The target is a cupredoxin from Pseudomonadota.

Target sequence: MHTSNPLRARARNAAASALLSAGALLLAPGSFAATAATPQATPVYVHMNGANMFLENVVVVRPGQKVVFVDQDTGAHTIIGYNPLTGKTSTRFDGAVQGTPGPGHPVSTYAIAFKHPGLQFYYCSVHAELMKEPGGRTVPKKRPTVHGFGDPMAGLIIVTTDKRLLADNPPTTHEKILPGYFGG

Starting binder: DVEELIKEARESFEKAFKDKKIKNSGRPKLTVAMALMTYQLEEAAKSGFSEKEKERFFKALAKIVLEFLSQ

Folding the sequences together gives this model.
Amino acid sequence: MHTSNPLRARARNAAASALLSAGALLLAPGSFAATAATPQATPVYVHMNGANMFLENVVVVRPGQKVVFVDQDTGAHTIIGYNPLTGKTSTRFDGAVQGTPGPGHPVSTYAIAFKHPGLQFYYCSVHAELMKEPGGRTVPKKRPTVHGFGDPMAGLIIVTTDKRLLADNPPTTHEKILPGYFGG
Amino acid sequence: DVEELIKEARESFEKAFKDKKIKNSGRPKLTVAMALMTYQLEEAAKSGFSEKEKERFFKALAKIVLEFLSQ
């Protein structure tokens, strides 16, 4: 995994061919049309740590772009999609990481991608439970056994083709973008 | 009914996103869209919709959110 996708610089063979095909079909601009389907976008990473949080708790990806959940904690976590109106959990967005026991052990990860634009709400069922709020929404809440005043372990993946939103992907933060969804 | 609430949701987004400072922003428009989405989710949750109606409303609301974020 030696080559970064963004800096392969449109690493389609067209550029390499242009170096070698002196004057021949350098004039064939139509050949570039095949590049539009699905560029290999660099994965977006969501890290988990011992504070029982998704550190990049709102991320923006293209359809087909991988989100890779990385367990930087010795403890296990889950990553489970849910619908905030029905309270139903997803069978497709249902992952687990086993913890990273320490130096010399492989880092535990879970990866997923979504084909269609949409909003993907998710939570960790080890450290949160879905509860119905008085207003009737289903929201994740910290389990009673999880101490502290931090937000529940949950997040959002926004799947979109909007370049501006994709470029403004939030940094690692405890910042809340979803009013009322965490800590409610 | 579900169709009326979808219409009201769209109208709320149209009204908020007429402001060019919001429409042409990055993170501020995301914050506004999430706040409006949260409000509309609360309205749907109060409405006594069936599970199928909630699924339909959520899909429609997600499309509205993405439509206005993509302007």

All structures and binding effects here are computational predictions, not measurements.

## Step 1: K23S

Claim: K23S is predicted to bind better than the starting design. Agree or disagree?

Result: Disagree; it is predicted to bind far worse. K23, in the binder's second helix, has no lasting contact with the target, yet with serine there the complex cannot be modelled confidently. The contacts do not explain why.

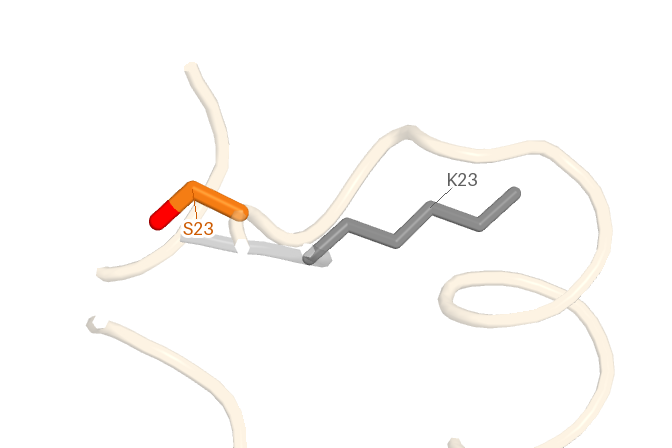
K23S overlaid on the earlier pose, with the old side chain gray, the new one orange, and no target residue (blue in these close-ups) near enough to draw. The close-ups each come from a single predicted structure, whose polar contacts are dashed; the discussion ignores those that don't recur across predictions.

## Step 2: K54W

Is K54W a help, a hindrance, or neither for predicted binding?

Result: A large hindrance. K54, in the binder's fourth helix, rests against target L85, near the positive K132. Tryptophan removes that charge repulsion, but no reliable pose emerges. Its rigid ring may be too bulky here.

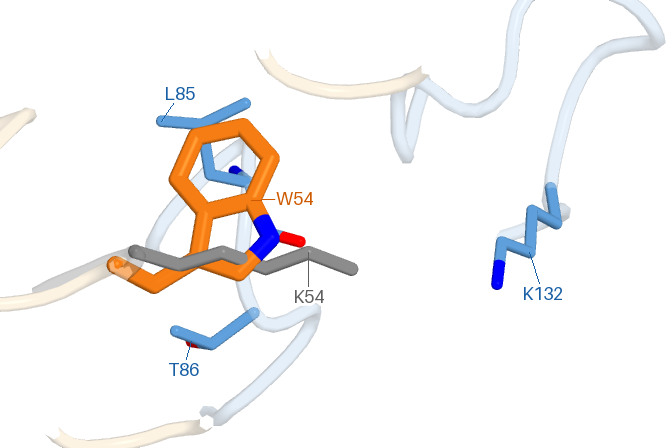
K54W overlaid on the earlier pose, beside target L85, T86 and K132.

## Step 3: A44L and A62P

Do A44L and A62P give the target a stronger predicted partner?

Result: No, a far weaker one, with no dependable pose. The original alanines touch target L85 and L119, respectively. Leucine may crowd the third helix's contact and proline may distort the fourth helix, but their effects cannot be separated.

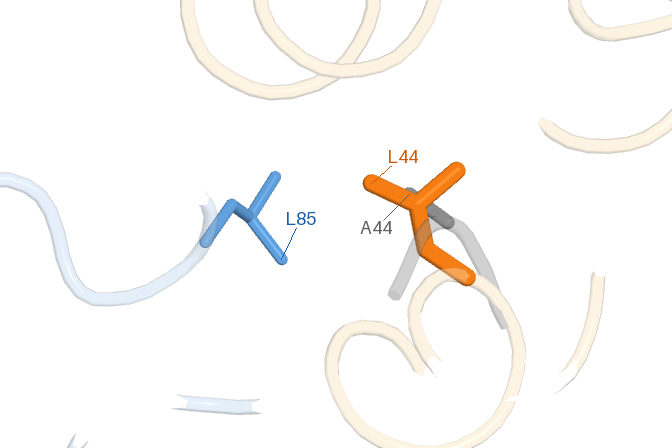
A44L beside target L85.

## Step 4: E42Y and L69Y

What verdict would you give E42Y with L69Y?

Result: Unfavourable; predicted binding falls sharply. Binder E42 forms a salt bridge with target R137, and binder L69 lies against target L165. The variant docks differently, with Y42 on target L85 and Y69 on target V58 and P170. Either the lost charge pair or the added bulk could be responsible.

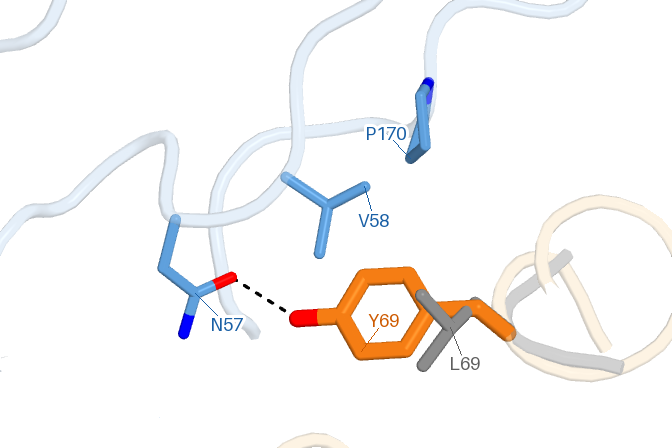
L69Y near target N57, V58 and P170, with the old binder overlaid on the new pose.

## Step 5: E42D and A62E

Is it correct that E42D with A62E outperforms the starting design?

Result: Correct; it is predicted to bind better and becomes the best design so far. The shorter D42 keeps the salt bridge to target R137 and adds a hydrogen bond to its backbone. E62 retains alanine's contact with target L119, reaches G118 and hydrogen-bonds to the L119 backbone. Both carboxylates plausibly help anchor their helices, though neither is tested alone.

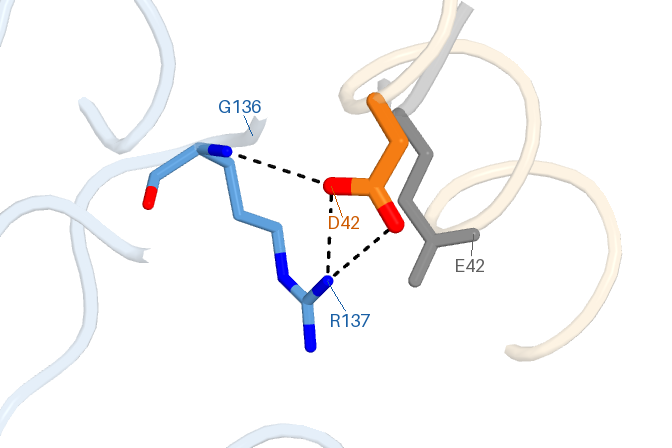
E42D beside target G136 and R137.

## Step 6: E55R and S70V

Claim: adding E55R and S70V improves predicted binding. Agree or disagree?

Result: Disagree; it is about equal, and neither is kept. In the fourth helix, R55 gives up glutamate's salt bridge to target K88 and touches T86 instead. V70 stays against target D162, while its backbone hydrogen-bonds to R164. The salt bridge may be dispensable, or the changes may cancel.

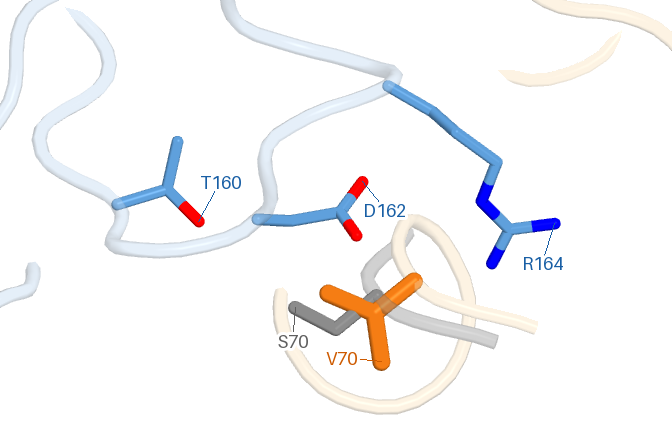
S70V among target T160, D162 and R164.

## Step 7: P28I

Does P28I help predicted binding, hinder it, or neither?

Result: It helps, and joins the best design so far. Neither side chain makes steady contact from this position, early in the third helix. Elsewhere, binder M37 gains contact with target L119, and binder F58 with target L85. Replacing proline may let the helix settle better, an indirect effect at most.

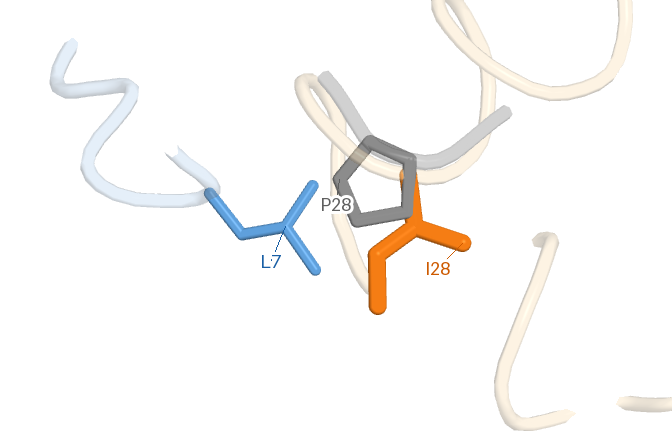
P28I with target L7.

## Step 8: F58L and L66W

Do F58L and L66W make a stronger predicted partner than the best design so far?

Result: No, a far weaker one. In the fourth helix, F58 spans target N83, P84, L85 and F121, whereas leucine reaches only N83. W66 keeps leucine's contact with target P117 but loses G118. Binder E62 also loses its backbone hydrogen bond. Shrinking one side chain while enlarging the other probably spoils the helix's fit.

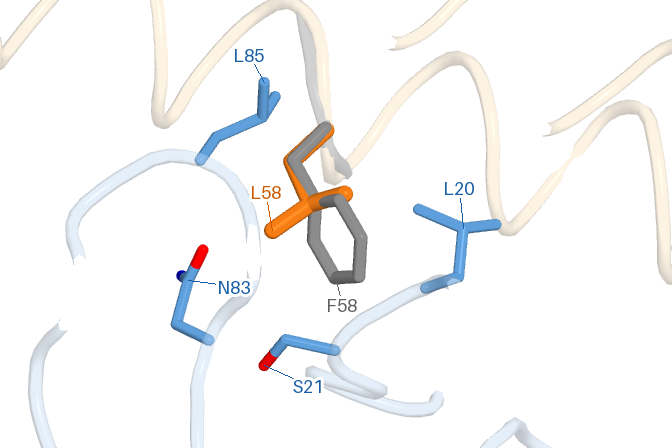
F58L with target L20, S21, N83 and L85, the old binder overlaid on the new pose.

## Step 9: S70H

What is your verdict on S70H?

Result: Unfavourable; predicted binding goes down. Near the binder's C-terminus, histidine keeps serine's contact with target D162 and adds a hydrogen bond to T160. The contacts alone do not account for the decline, although accommodating a ring could cost more than the bond returns.

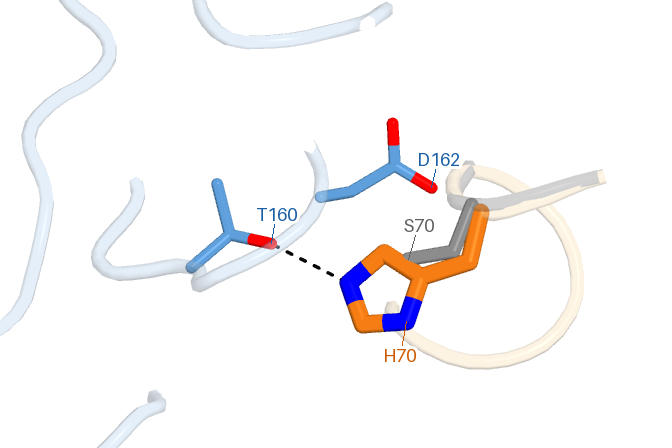
S70H beside target T160 and D162.

## Step 10: G26N and K46E

Is it correct that G26N with K46E outperforms the best design so far?

Result: Correct; predicted binding improves, and both are carried forward. At the start of the third helix, G26 only grazes target D168. Asparagine, whose amide can donate and accept hydrogen bonds, bonds to D168 and the R164 backbone and nestles against L165. Position 46 touches target G135 with either charge. The contacts point toward N26, but the pairing leaves the credit uncertain.

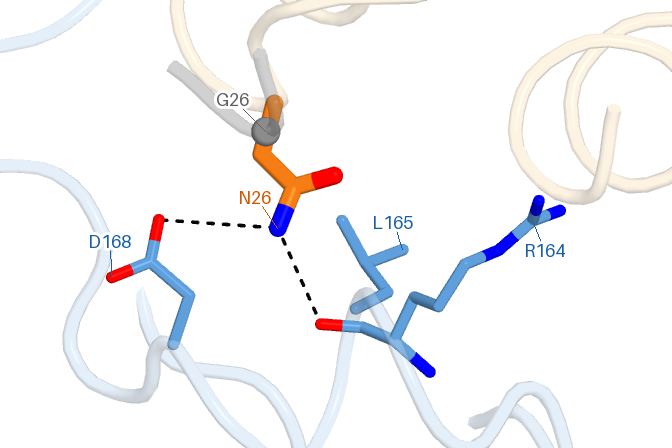
G26N among target R164, L165 and D168.

## Step 11: R56E

Claim: R56E makes a better predicted binder. Agree or disagree?

Result: Disagree; it is about equal and is not kept. Neither residue at this fourth-helix position steadily touches the target, which may be why reversing the charge matters little. A salt bridge appears between binder R27 and target E175, without evident benefit.

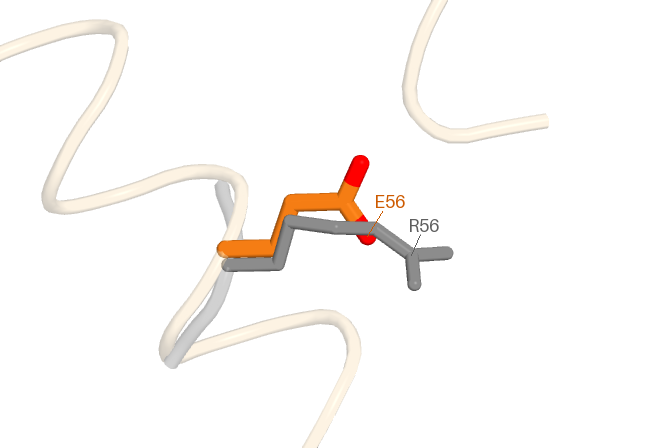
R56E, with no target residue near enough to draw.

## Step 12: L41I and R56E

Are L41I and R56E together a help, a hindrance, or neither?

Result: Neither, by prediction, so the best design so far stands. In the third helix, L41 lies against target P84 and R137; isoleucine keeps these and adds L85. E56 again stays clear of the target. The equally sized hydrophobic side chains seem to do similar work.

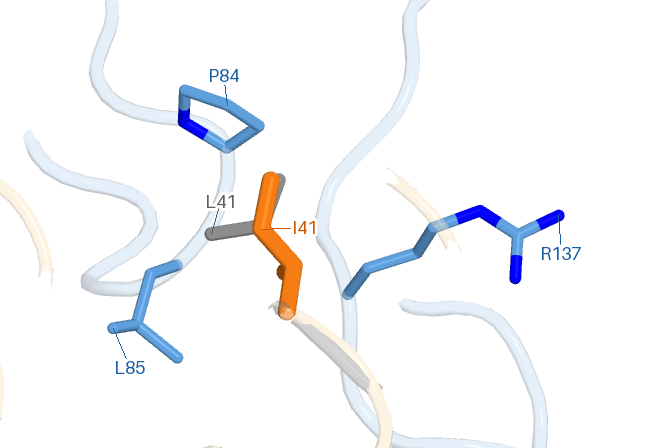
L41I beside target P84, L85 and R137.

## Step 13: T31K and R56E

Do T31K and R56E give the target a stronger predicted partner?

Result: No, an equivalent one, and neither is kept. From the third helix, T31 only brushes target L178, while the longer lysine meets I177 and forms a salt bridge with E175. E56 remains uninvolved, and binder E51 loses contact with target K88. Water may compete with the new charge pair, limiting its value.

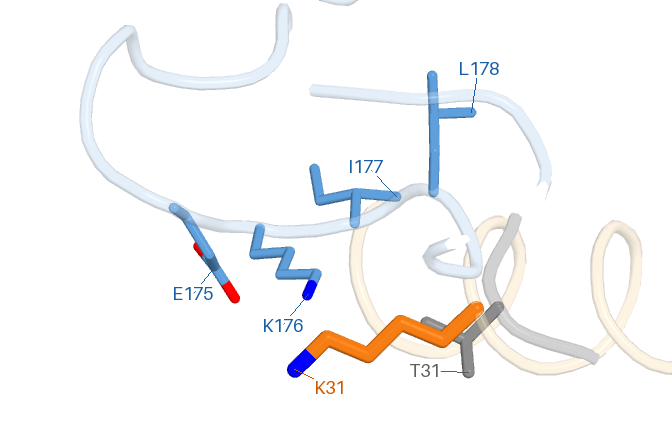
T31K beside target E175, K176, I177 and L178.

## Step 14: R56E and S70A

What verdict would you give R56E with S70A?

Result: Neutral; predicted binding is flat, and the pair is dropped. E56 still has no steady partner. Like valine earlier, A70 touches target D162 and hydrogen-bonds through its backbone to R164. Serine's hydroxyl therefore seems unnecessary, and compact residues appear to suit this position better than histidine.

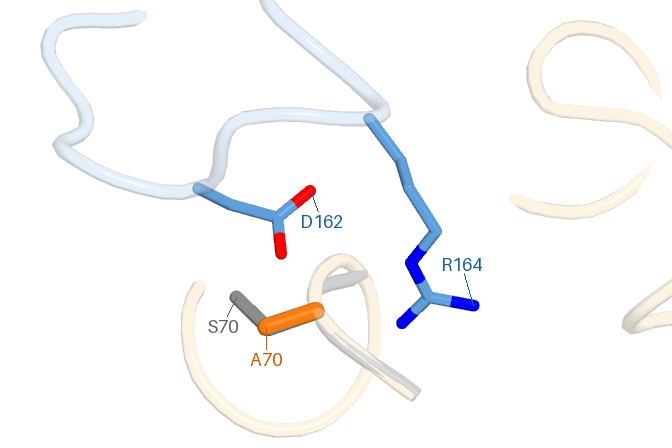
S70A beside target D162 and R164, with the old binder overlaid on the new pose.

## Step 15: L30I and T31K

Is it correct that L30I with T31K outperforms the best design so far?

Result: Incorrect; predicted binding is on par, so neither stays. Binder position 30 trades target P171 for I158, exchanging one nonpolar contact for another. K31 now merely skims target Y181, suggesting that its earlier salt bridge is not a firm anchor.

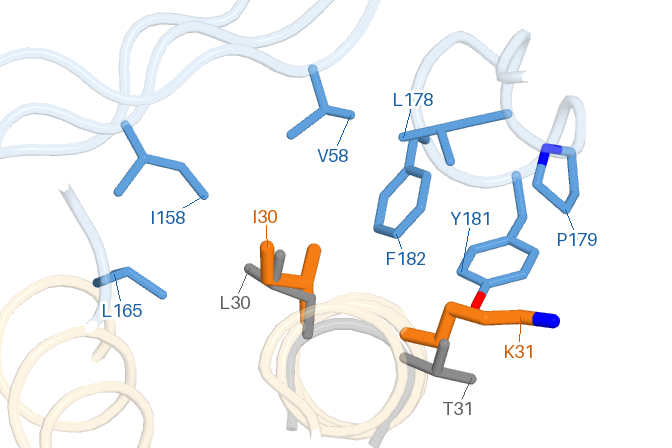
L30I and T31K with target V58, I158, L165, L178, P179, Y181 and F182.

## Step 16: A44L and A45L

Claim: A44L with A45L improves predicted binding. Agree or disagree?

Result: Disagree; it is predicted to bind far worse. L44 still meets target L85, and L45 extends alanine's contact with target G136 to L85 and R137. However, binder D42 loses its packing against R137, and binder E46 leaves target G135. The larger side chains may wedge the third helix away. Both variants containing A44L fare badly, but neither isolates it.

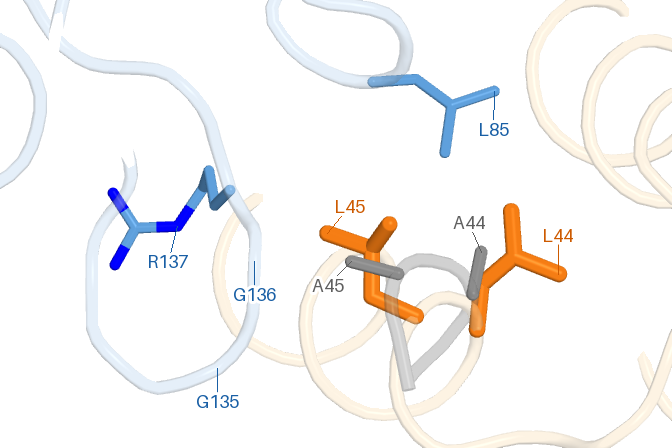
A44L and A45L beside target L85, G135, G136 and R137.

## Step 17: L41I

Does L41I alone help predicted binding, hinder it, or neither?

Result: Neither, really, and leucine stays. Isoleucine again adds target L85 to the contacts with P84 and R137. This supports the reading that either hydrophobic shape fits here.

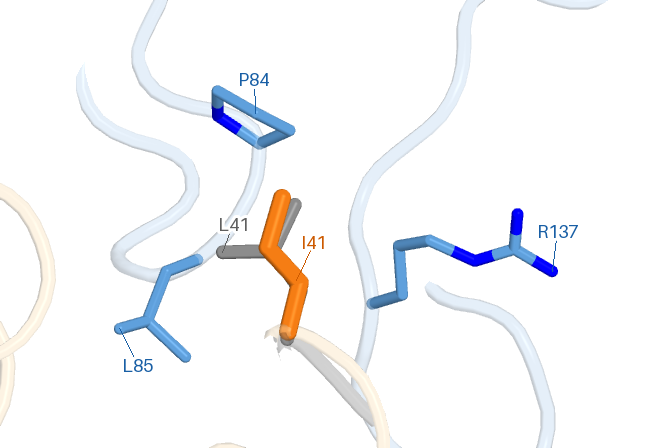
L41I beside target P84, L85 and R137.

## The final design

The best design overall comes from step 10. It carries G26N, P28I, E42D, K46E and A62E, and is predicted to bind far better than the start, with a confidently modelled interface.

Final binder: DVEELIKEARESFEKAFKDKKIKNSNRIKLTVAMALMTYQLDEAAESGFSEKEKERFFKALEKIVLEFLSQ

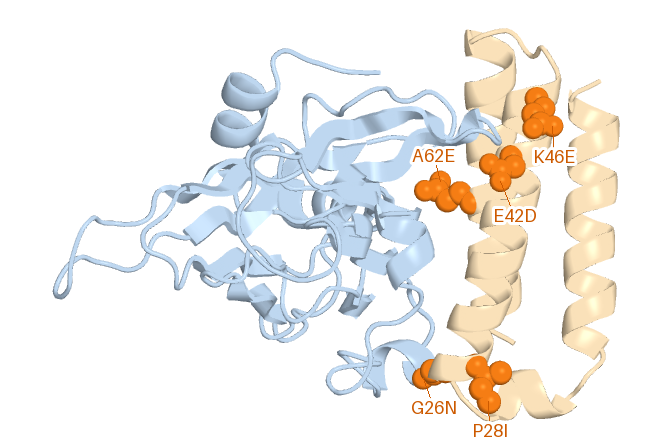
The final complex, with the target pale blue, the binder pale orange and the mutated side chains as orange spheres.

## What does this target want?

The predictions favour a hydrophobic face built from the third and fourth helices. Binder M37, L41, F57, F58, V65 and L66 cover target P84, L85, P117, L119 and F121, while binder L69 meets target L165. Position 41 accepts leucine or isoleucine; F58 and L66 are best retained.

Around that face, they favour polar side chains that reach the target's backbone: binder D42 at R137, E62 at L119, and N26 at R164, where it also bonds to the neighbouring D168. Each arrives in a paired change, so individual contributions remain uncertain. Isoleucine is preferred to proline at binder position 28, and compact residues suit position 70. Charge changes at binder positions 31, 55 and 56 bring no predicted gain.

The predictions argue against serine at binder position 23, tryptophan at 54 and histidine at 70. Paired changes also cast doubt on leucines at 44 and 45, proline at 62 and tyrosines at 42 and 69. Extra contacts alone do not guarantee better predicted binding, especially when added bulk disturbs the existing fit.